Side-chain choices in a minibinder against a bacterial guanylate cyclase domain-containing protein

A serine in the amino-terminal loop of the target, a bacterial guanylate cyclase domain-containing protein, offers a binder both its hydroxyl and its backbone for hydrogen bonding. The site continues across helical surfaces where isoleucines lie among polar and charged residues.

Target sequence: MTSMNEDIAKNIVFDKLLGENSIPVRLRTKSSFSMGEIKILYHALDFLIDFYQEKTEIPKKLALVFVDVYGAFSFREGMYDKKMLNELEDIGIELQDKATQLLS

Starting minibinder sequence: SRRQYQIDRIERLLERLPADPAAYLRRDLEVVAAQSDAAASIAALQSFAEDVERIFPDGDPDAEDLLIEIAVFIAILKAQ

The 80-residue binder meets the target mainly through helix 4, whose Ile68, Ala71, Val72 and Ile76 cover a surface that includes target Met4, Ile8, Ile40 and His43. Binder helices 1 and 3 add polar contacts. All structures and binding effects described here come from computation, not from experiment.

1. Relative to the starting design, E53Y makes the predicted interaction with the target much weaker. Glu53, in binder helix 3, hydrogen bonds to target Ser34, and a bulky, rigid tyrosine may be unable to reproduce that geometry. The variant cannot be placed reliably on the target, so its contacts are unknown. The starting design remains the current lead.

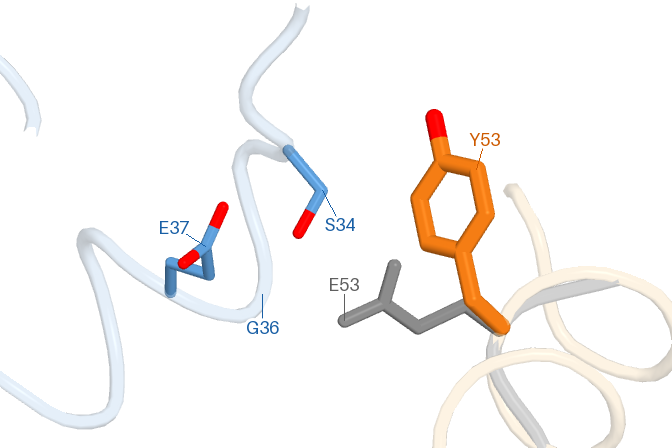
E53Y laid onto the earlier design's pose, with the old side chain gray, the new one orange, and target Ser34, Gly36 and Glu37 blue. The close-ups each come from a single predicted structure, whose polar contacts are dashed; a bond that most other predictions lack is treated as absent in the text.

2. Against the target, A75Q is predicted to make a much better binder. Ala75, in binder helix 4, scarcely reaches target Ile8 and Ile12. Glutamine packs against both and against Asn11, and hydrogen bonds to target Asp15. Its methylene groups seem to fill vacant space while its amide finds a polar partner. Binder Glu53 also gains a hydrogen bond to the backbone of target Gly36. This variant becomes the current lead.

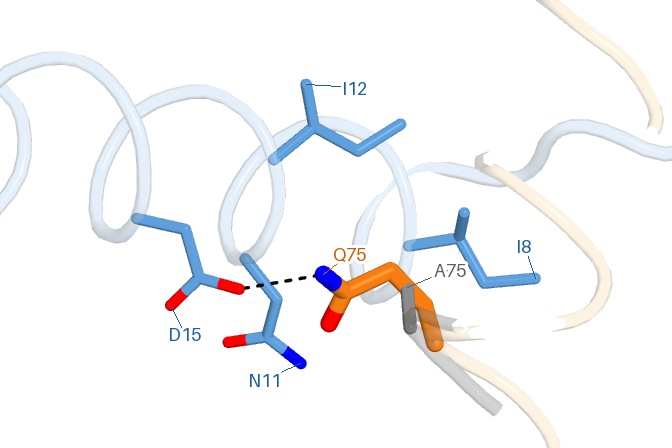
A75Q beside target Ile8, Asn11, Ile12 and Asp15.

3. The predicted affinity of R9M+E64D+L66V+K78L rises above that of the current lead. In binder helix 1, Met9 rests on target Met1, whereas arginine lay against Ser3. In helix 4, Asp64 keeps the packing on target Lys39 and adds a salt bridge, position 66 stays out of the interface, and Leu78 gives up the salt bridge to target Asp15. The gains apparently outweigh that loss, although no single substitution can be credited. All four are carried forward.

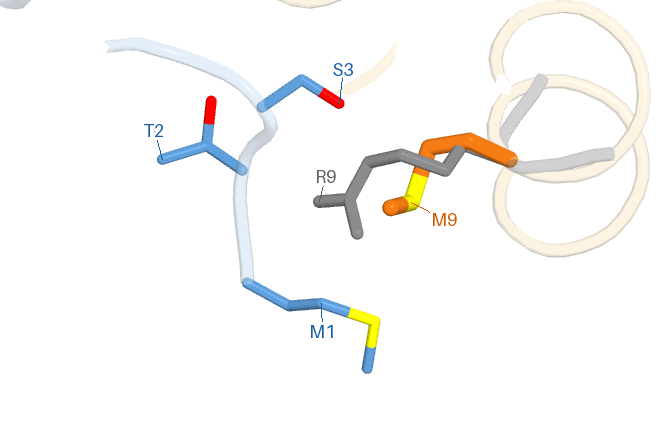
R9M beside target Met1, Thr2 and Ser3.

4. Relative to the current lead, L67F makes the modelled interaction much weaker. Leu67, in binder helix 4, sits against target Ile40. Phenylalanine keeps that contact and reaches target Gly36, while binder Ile68 also settles onto Ile40. These added contacts do not explain the decline, though the ring may be too bulky for the space between the helices. Leucine is retained.

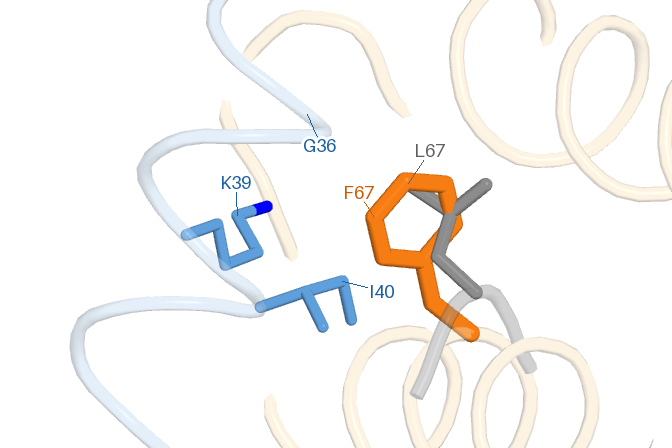
L67F beside target Gly36, Lys39 and Ile40.

5. Q6H+D64Y+E69D+I76R is expected to make a much worse binder. His6, in helix 1, loses the hydrogen bond to target Ser3. In helix 4, Tyr64 lies against target Gly36 and Lys39 without a salt bridge, Asp69 loses the hydrogen bonds to target Thr2 and Ser3, and Arg76 only grazes target Ile8, where isoleucine packed. Binder Glu53 also loses its bond to target Gly36. The cost cannot be divided among so many losses, and none of these substitutions is kept.

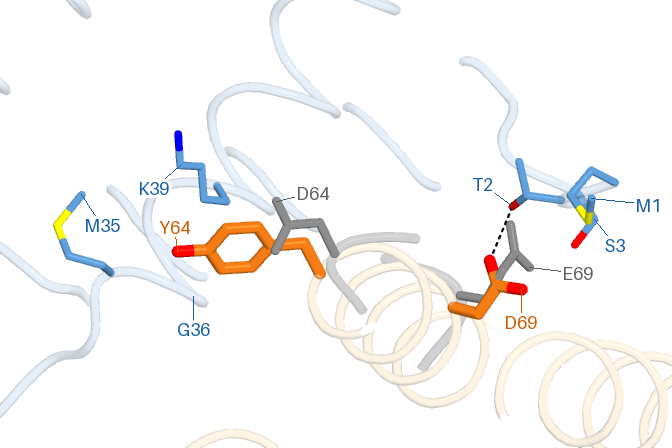
E69D and D64Y with target Met1, Thr2, Ser3, Met35, Gly36 and Lys39.

6. The computed affinity of E69Q sinks below that of the current lead. Binder Glu69 hydrogen bonds to target Thr2 and to both the side chain and backbone of Ser3, whereas glutamine merely brushes this loop. Because the two side chains are similar in length, the comparison suggests that the loop's hydroxyl and backbone NH groups prefer a charged acceptor. New packing by binder Met9 and Ile68 does not compensate, and glutamate stays.

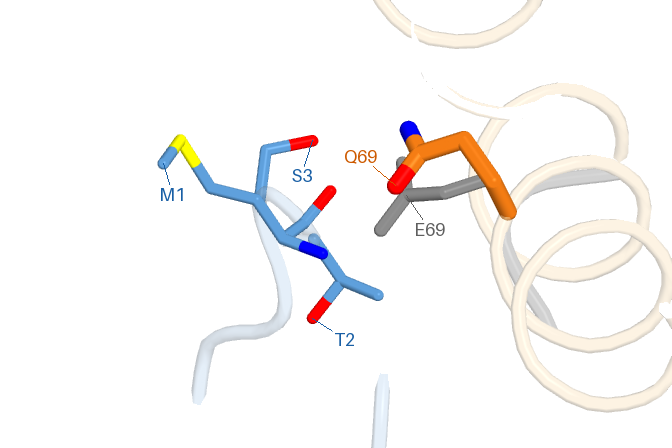
E69Q beside target Met1, Thr2 and Ser3.

7. Compared with the current lead, Q6H+R12G+V66L+V72T greatly weakens the predicted interaction. Binder His6 again lacks the bond to target Ser3. In helix 4, Thr72 keeps valine's contacts with target Ser3 and Ile8 but loses Met4, perhaps because a hydroxyl suits that nonpolar surface less well than a methyl group. Binder positions 12 and 66 make no lasting target contact, although glycine could destabilize helix 1. The set is discarded.

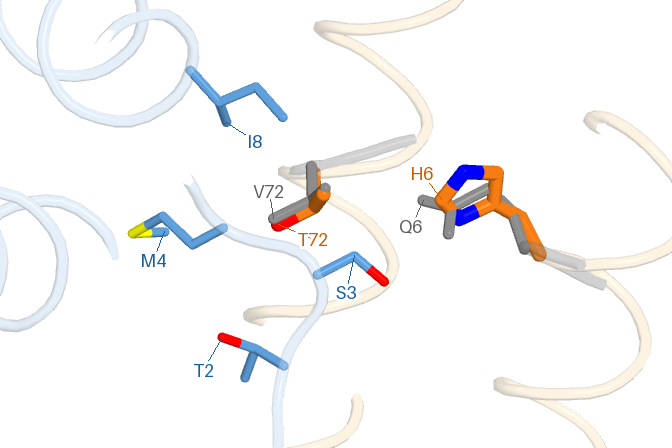
V72T and Q6H with target Thr2, Ser3, Met4 and Ile8.

8. Against the target, Q6M+D58E+E69I+Q75I makes for a much worse binder in the predictions. No dependable bound arrangement emerges, so only the old contacts can be read. Binder Gln6 and Glu69 hydrogen bond to the target's amino-terminal loop, and Gln75 to target Asp15, roles for which nonpolar replacements are presumably ill suited. Asp58, in a binder loop, has no regular partner on the target. The current lead stands.

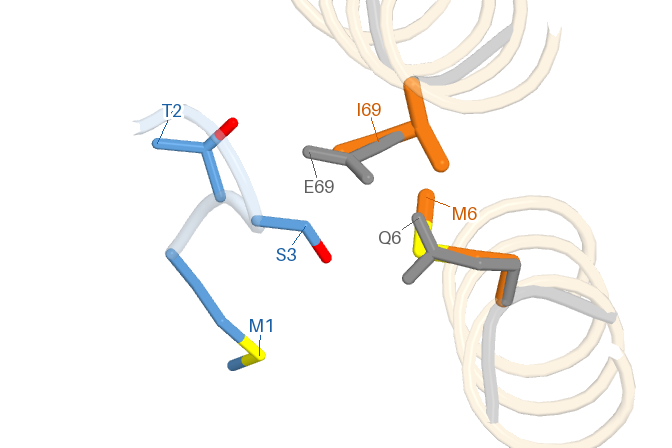
E69I and Q6M laid onto the earlier design's pose, with target Met1, Thr2 and Ser3.

9. With L78K, predicted affinity climbs above that of the current lead. Leu78, near the end of binder helix 4, hardly meets target Asp15, while lysine restores the salt bridge. A long, positive side chain is a natural match for that carboxylate, and the result suggests that variant 3 improved in spite of K78L. Lys78 is carried forward.

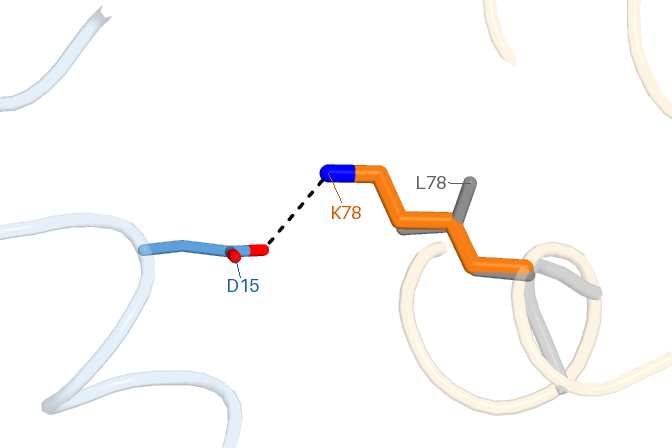
L78K beside target Asp15.

10. Relative to the current lead, Q75G makes the computed interaction much weaker. Glycine gives up the packing on target Ile8, Asn11 and Ile12 and the hydrogen bond to Asp15, and binder Leu67 comes away from target Ile40. The missing side chain is the likely cause, possibly compounded by glycine's tendency to loosen a helix. Gln75 is kept.

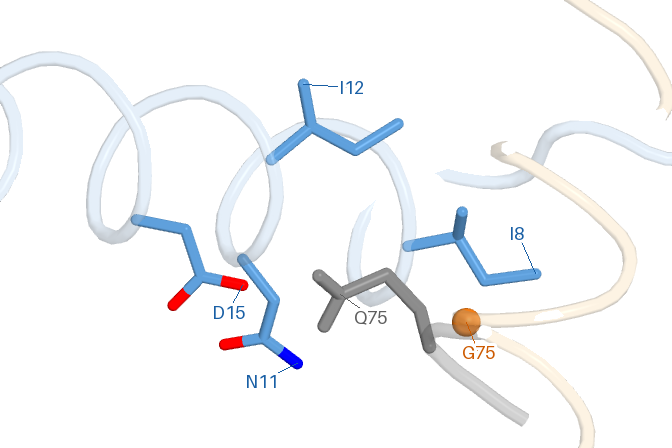
Q75G beside target Ile8, Asn11, Ile12 and Asp15.

11. R3D+Q6I+A19E+F56L is predicted to make a worse binder. Ile6 cannot form glutamine's hydrogen bond to target Ser3. Binder positions 3 in helix 1, 19 in helix 2 and 56 in a loop have no persistent target contact before or after. Meanwhile, binder Asp58 gains a salt bridge to target Lys39, and Glu69 a hydrogen bond to target Thr2. These mixed changes leave the cause unclear, and the variant is set aside.

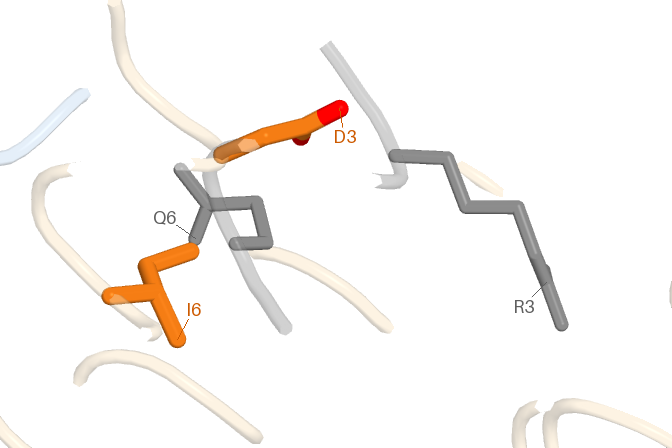
Q6I and R3D, with the old binder laid onto the new pose and no target residue near enough to draw.

12. The modelled affinity of R2E+P21E+P57D+V72P falls far below that of the current lead. Binder Val72 packs against target Met4 and Ile8, whereas proline meets Ser3 and Ile8, and binder Leu67 loses target Ile40. Proline lacks the backbone NH that a helix uses, so distortion of helix 4 is plausible, though not isolated here. Binder position 2 loses only glancing contacts, and positions 21 and 57 remain outside the interface. Nothing is carried forward.

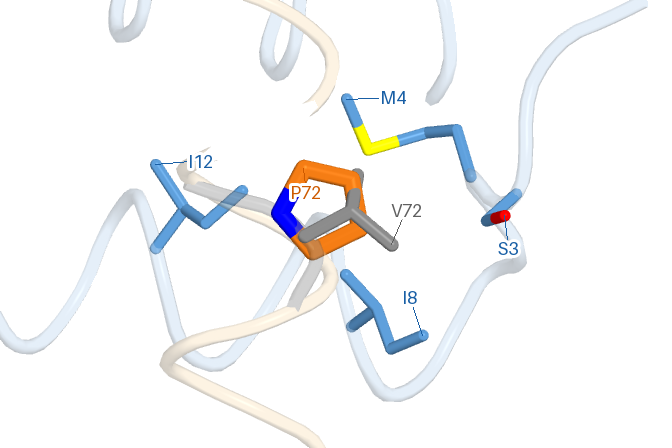
V72P beside target Ser3, Met4, Ile8 and Ile12.

13. Relative to the current lead, L13F makes the predicted interaction neither appreciably stronger nor weaker. Leu13, in binder helix 1, has no stable target contact. The larger phenylalanine reaches target Thr2, but binder Gln6 loses its hydrogen bond to target Ser3. The two changes may cancel, or both may matter little. Leucine stays.

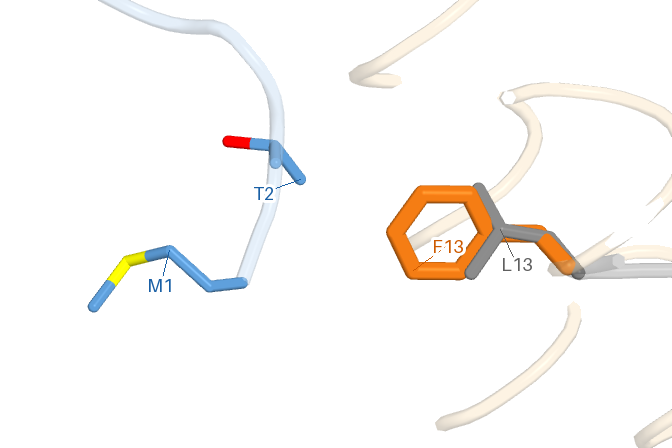
L13F beside target Met1 and Thr2.

14. Against the target, Y5F+E53K+L67T+E69D is expected to make a much worse binder. Its bound position is too uncertain to assign contacts. Binder Lys53 reverses the charge facing target Ser34 and Gly36, Thr67 offers less nonpolar surface to target Ile40, and Asp69 has a shorter reach toward target Ser3. Any of these could contribute, while binder Tyr5 has only a marginal contact to lose. The current lead is unchanged.

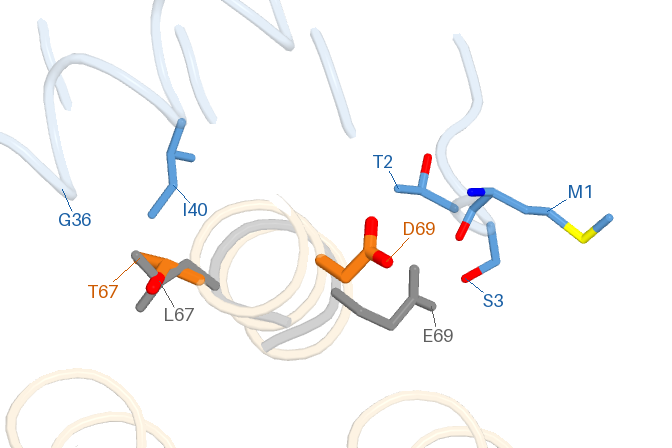
E69D and L67T laid onto the earlier design's pose, with target Met1, Thr2, Ser3, Gly36 and Ile40.

15. The predicted affinity of R26Y+A39S+I68S+Q75R drops far below that of the current lead. This complex also cannot be modelled with confidence. Serine removes much of the bulk that binder Ile68 lays against target Thr2 and His43. Arginine might pair with target Asp15, yet may be too long for the space that binder Gln75 fills. Binder Arg26 and Ala39, in helices 2 and 3, lie outside the interface. The individual effects are unresolved, and the set is dropped.

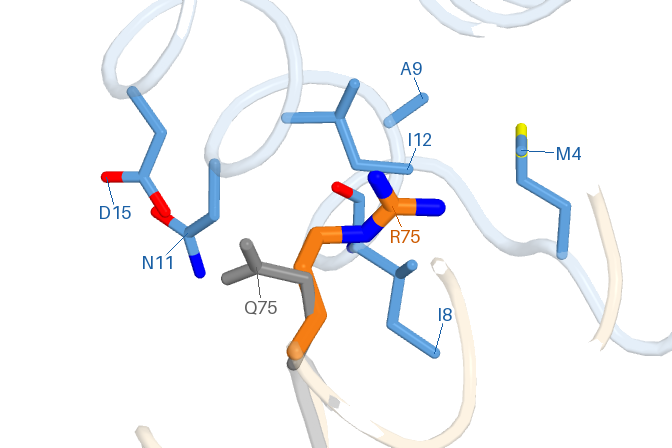
Q75R laid onto the earlier design's pose, with target Met4, Ile8, Ala9, Asn11, Ile12 and Asp15.

16. Compared with the current lead, E69K makes the modelled interaction much weaker. Lysine only skims target Thr2 and loses glutamate's hydrogen bonds to target Ser3, from which binder Gln6 also disengages. An ammonium group cannot accept hydrogen bonds, so this result supports the inference from E69Q that the loop favors a carboxylate. Glu69 is retained.

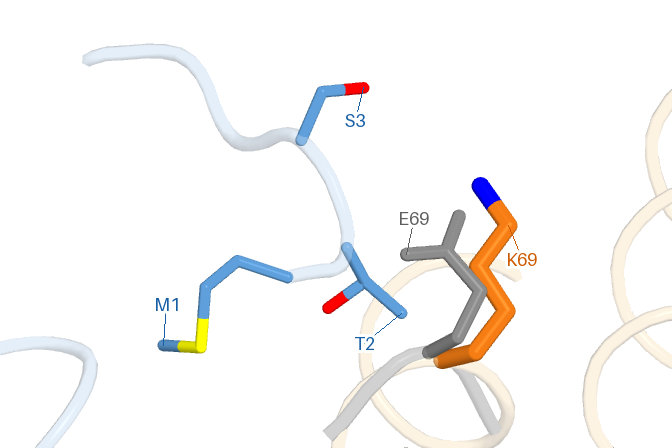
E69K beside target Met1, Thr2 and Ser3.

17. E53H is predicted to make a much worse binder. Histidine lies against target Met35 and Gly36 but loses glutamate's hydrogen bonds to Ser34 and the Gly36 backbone. Elsewhere, binder Asp58, Asp64 and Ile68 gain contacts, while Gln6 and Ile76 lose theirs with target Ser3 and Ile8. Together with E53Y, this suggests that an aromatic ring cannot replace a well-placed carboxylate here. Glu53 stays.

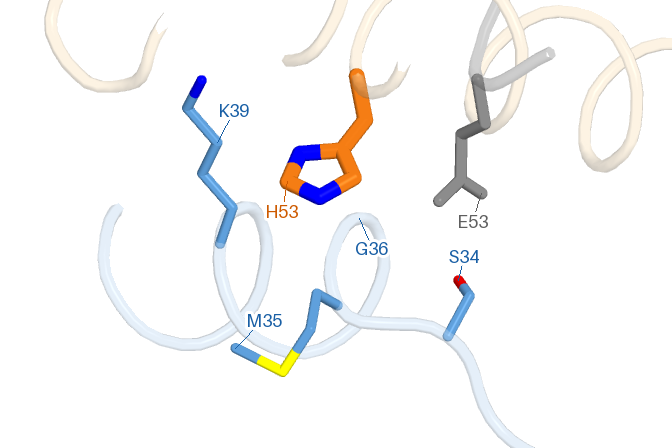
E53H beside target Ser34, Met35, Gly36 and Lys39.

The best design overall is variant 9, which differs from the start by R9M+E64D+L66V+A75Q. It is predicted to bind far better than the starting design, and its interface is modelled with confidence.

Final sequence: SRRQYQIDMIERLLERLPADPAAYLRRDLEVVAAQSDAAASIAALQSFAEDVERIFPDGDPDADDVLIEIAVFIQILKAQ

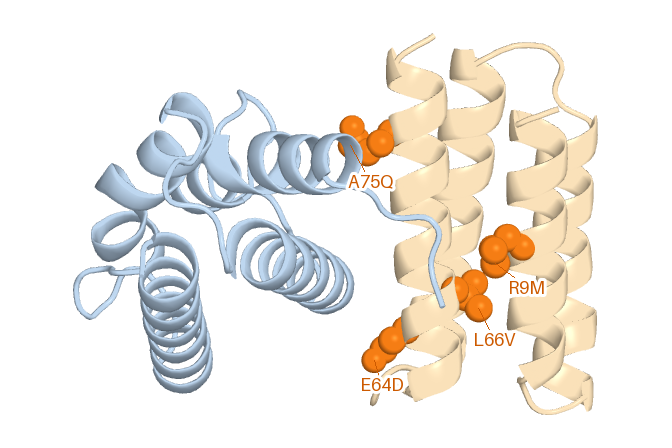
The whole final complex, with the target pale blue, the binder pale orange, and side chains that differ from the start as orange spheres.

For this target, the predictions favor a nonpolar face on binder helix 4 bordered by precisely placed polar groups. The clearest preferences are glutamine at 75 to cover target Ile8, Asn11 and Ile12 and bond to Asp15, glutamate at 69 for target Thr2 and Ser3, glutamate at 53 for target Ser34 and Gly36, and lysine at 78 to pair with target Asp15. Leucine at 67 suits target Ile40. Binder Ile68, Ala71, Val72 and Ile76 complete the packing and Asp64 pairs with target Lys39, though none of these is tested alone.

The predictions disfavor aromatic rings at binder positions 53 and 67, removal or reversal of the charge at 69, very small residues at 75 and leucine at 78. Combined variants also caution, less firmly, against aspartate at 69, threonine or proline at 72, and isoleucine or arginine at 75.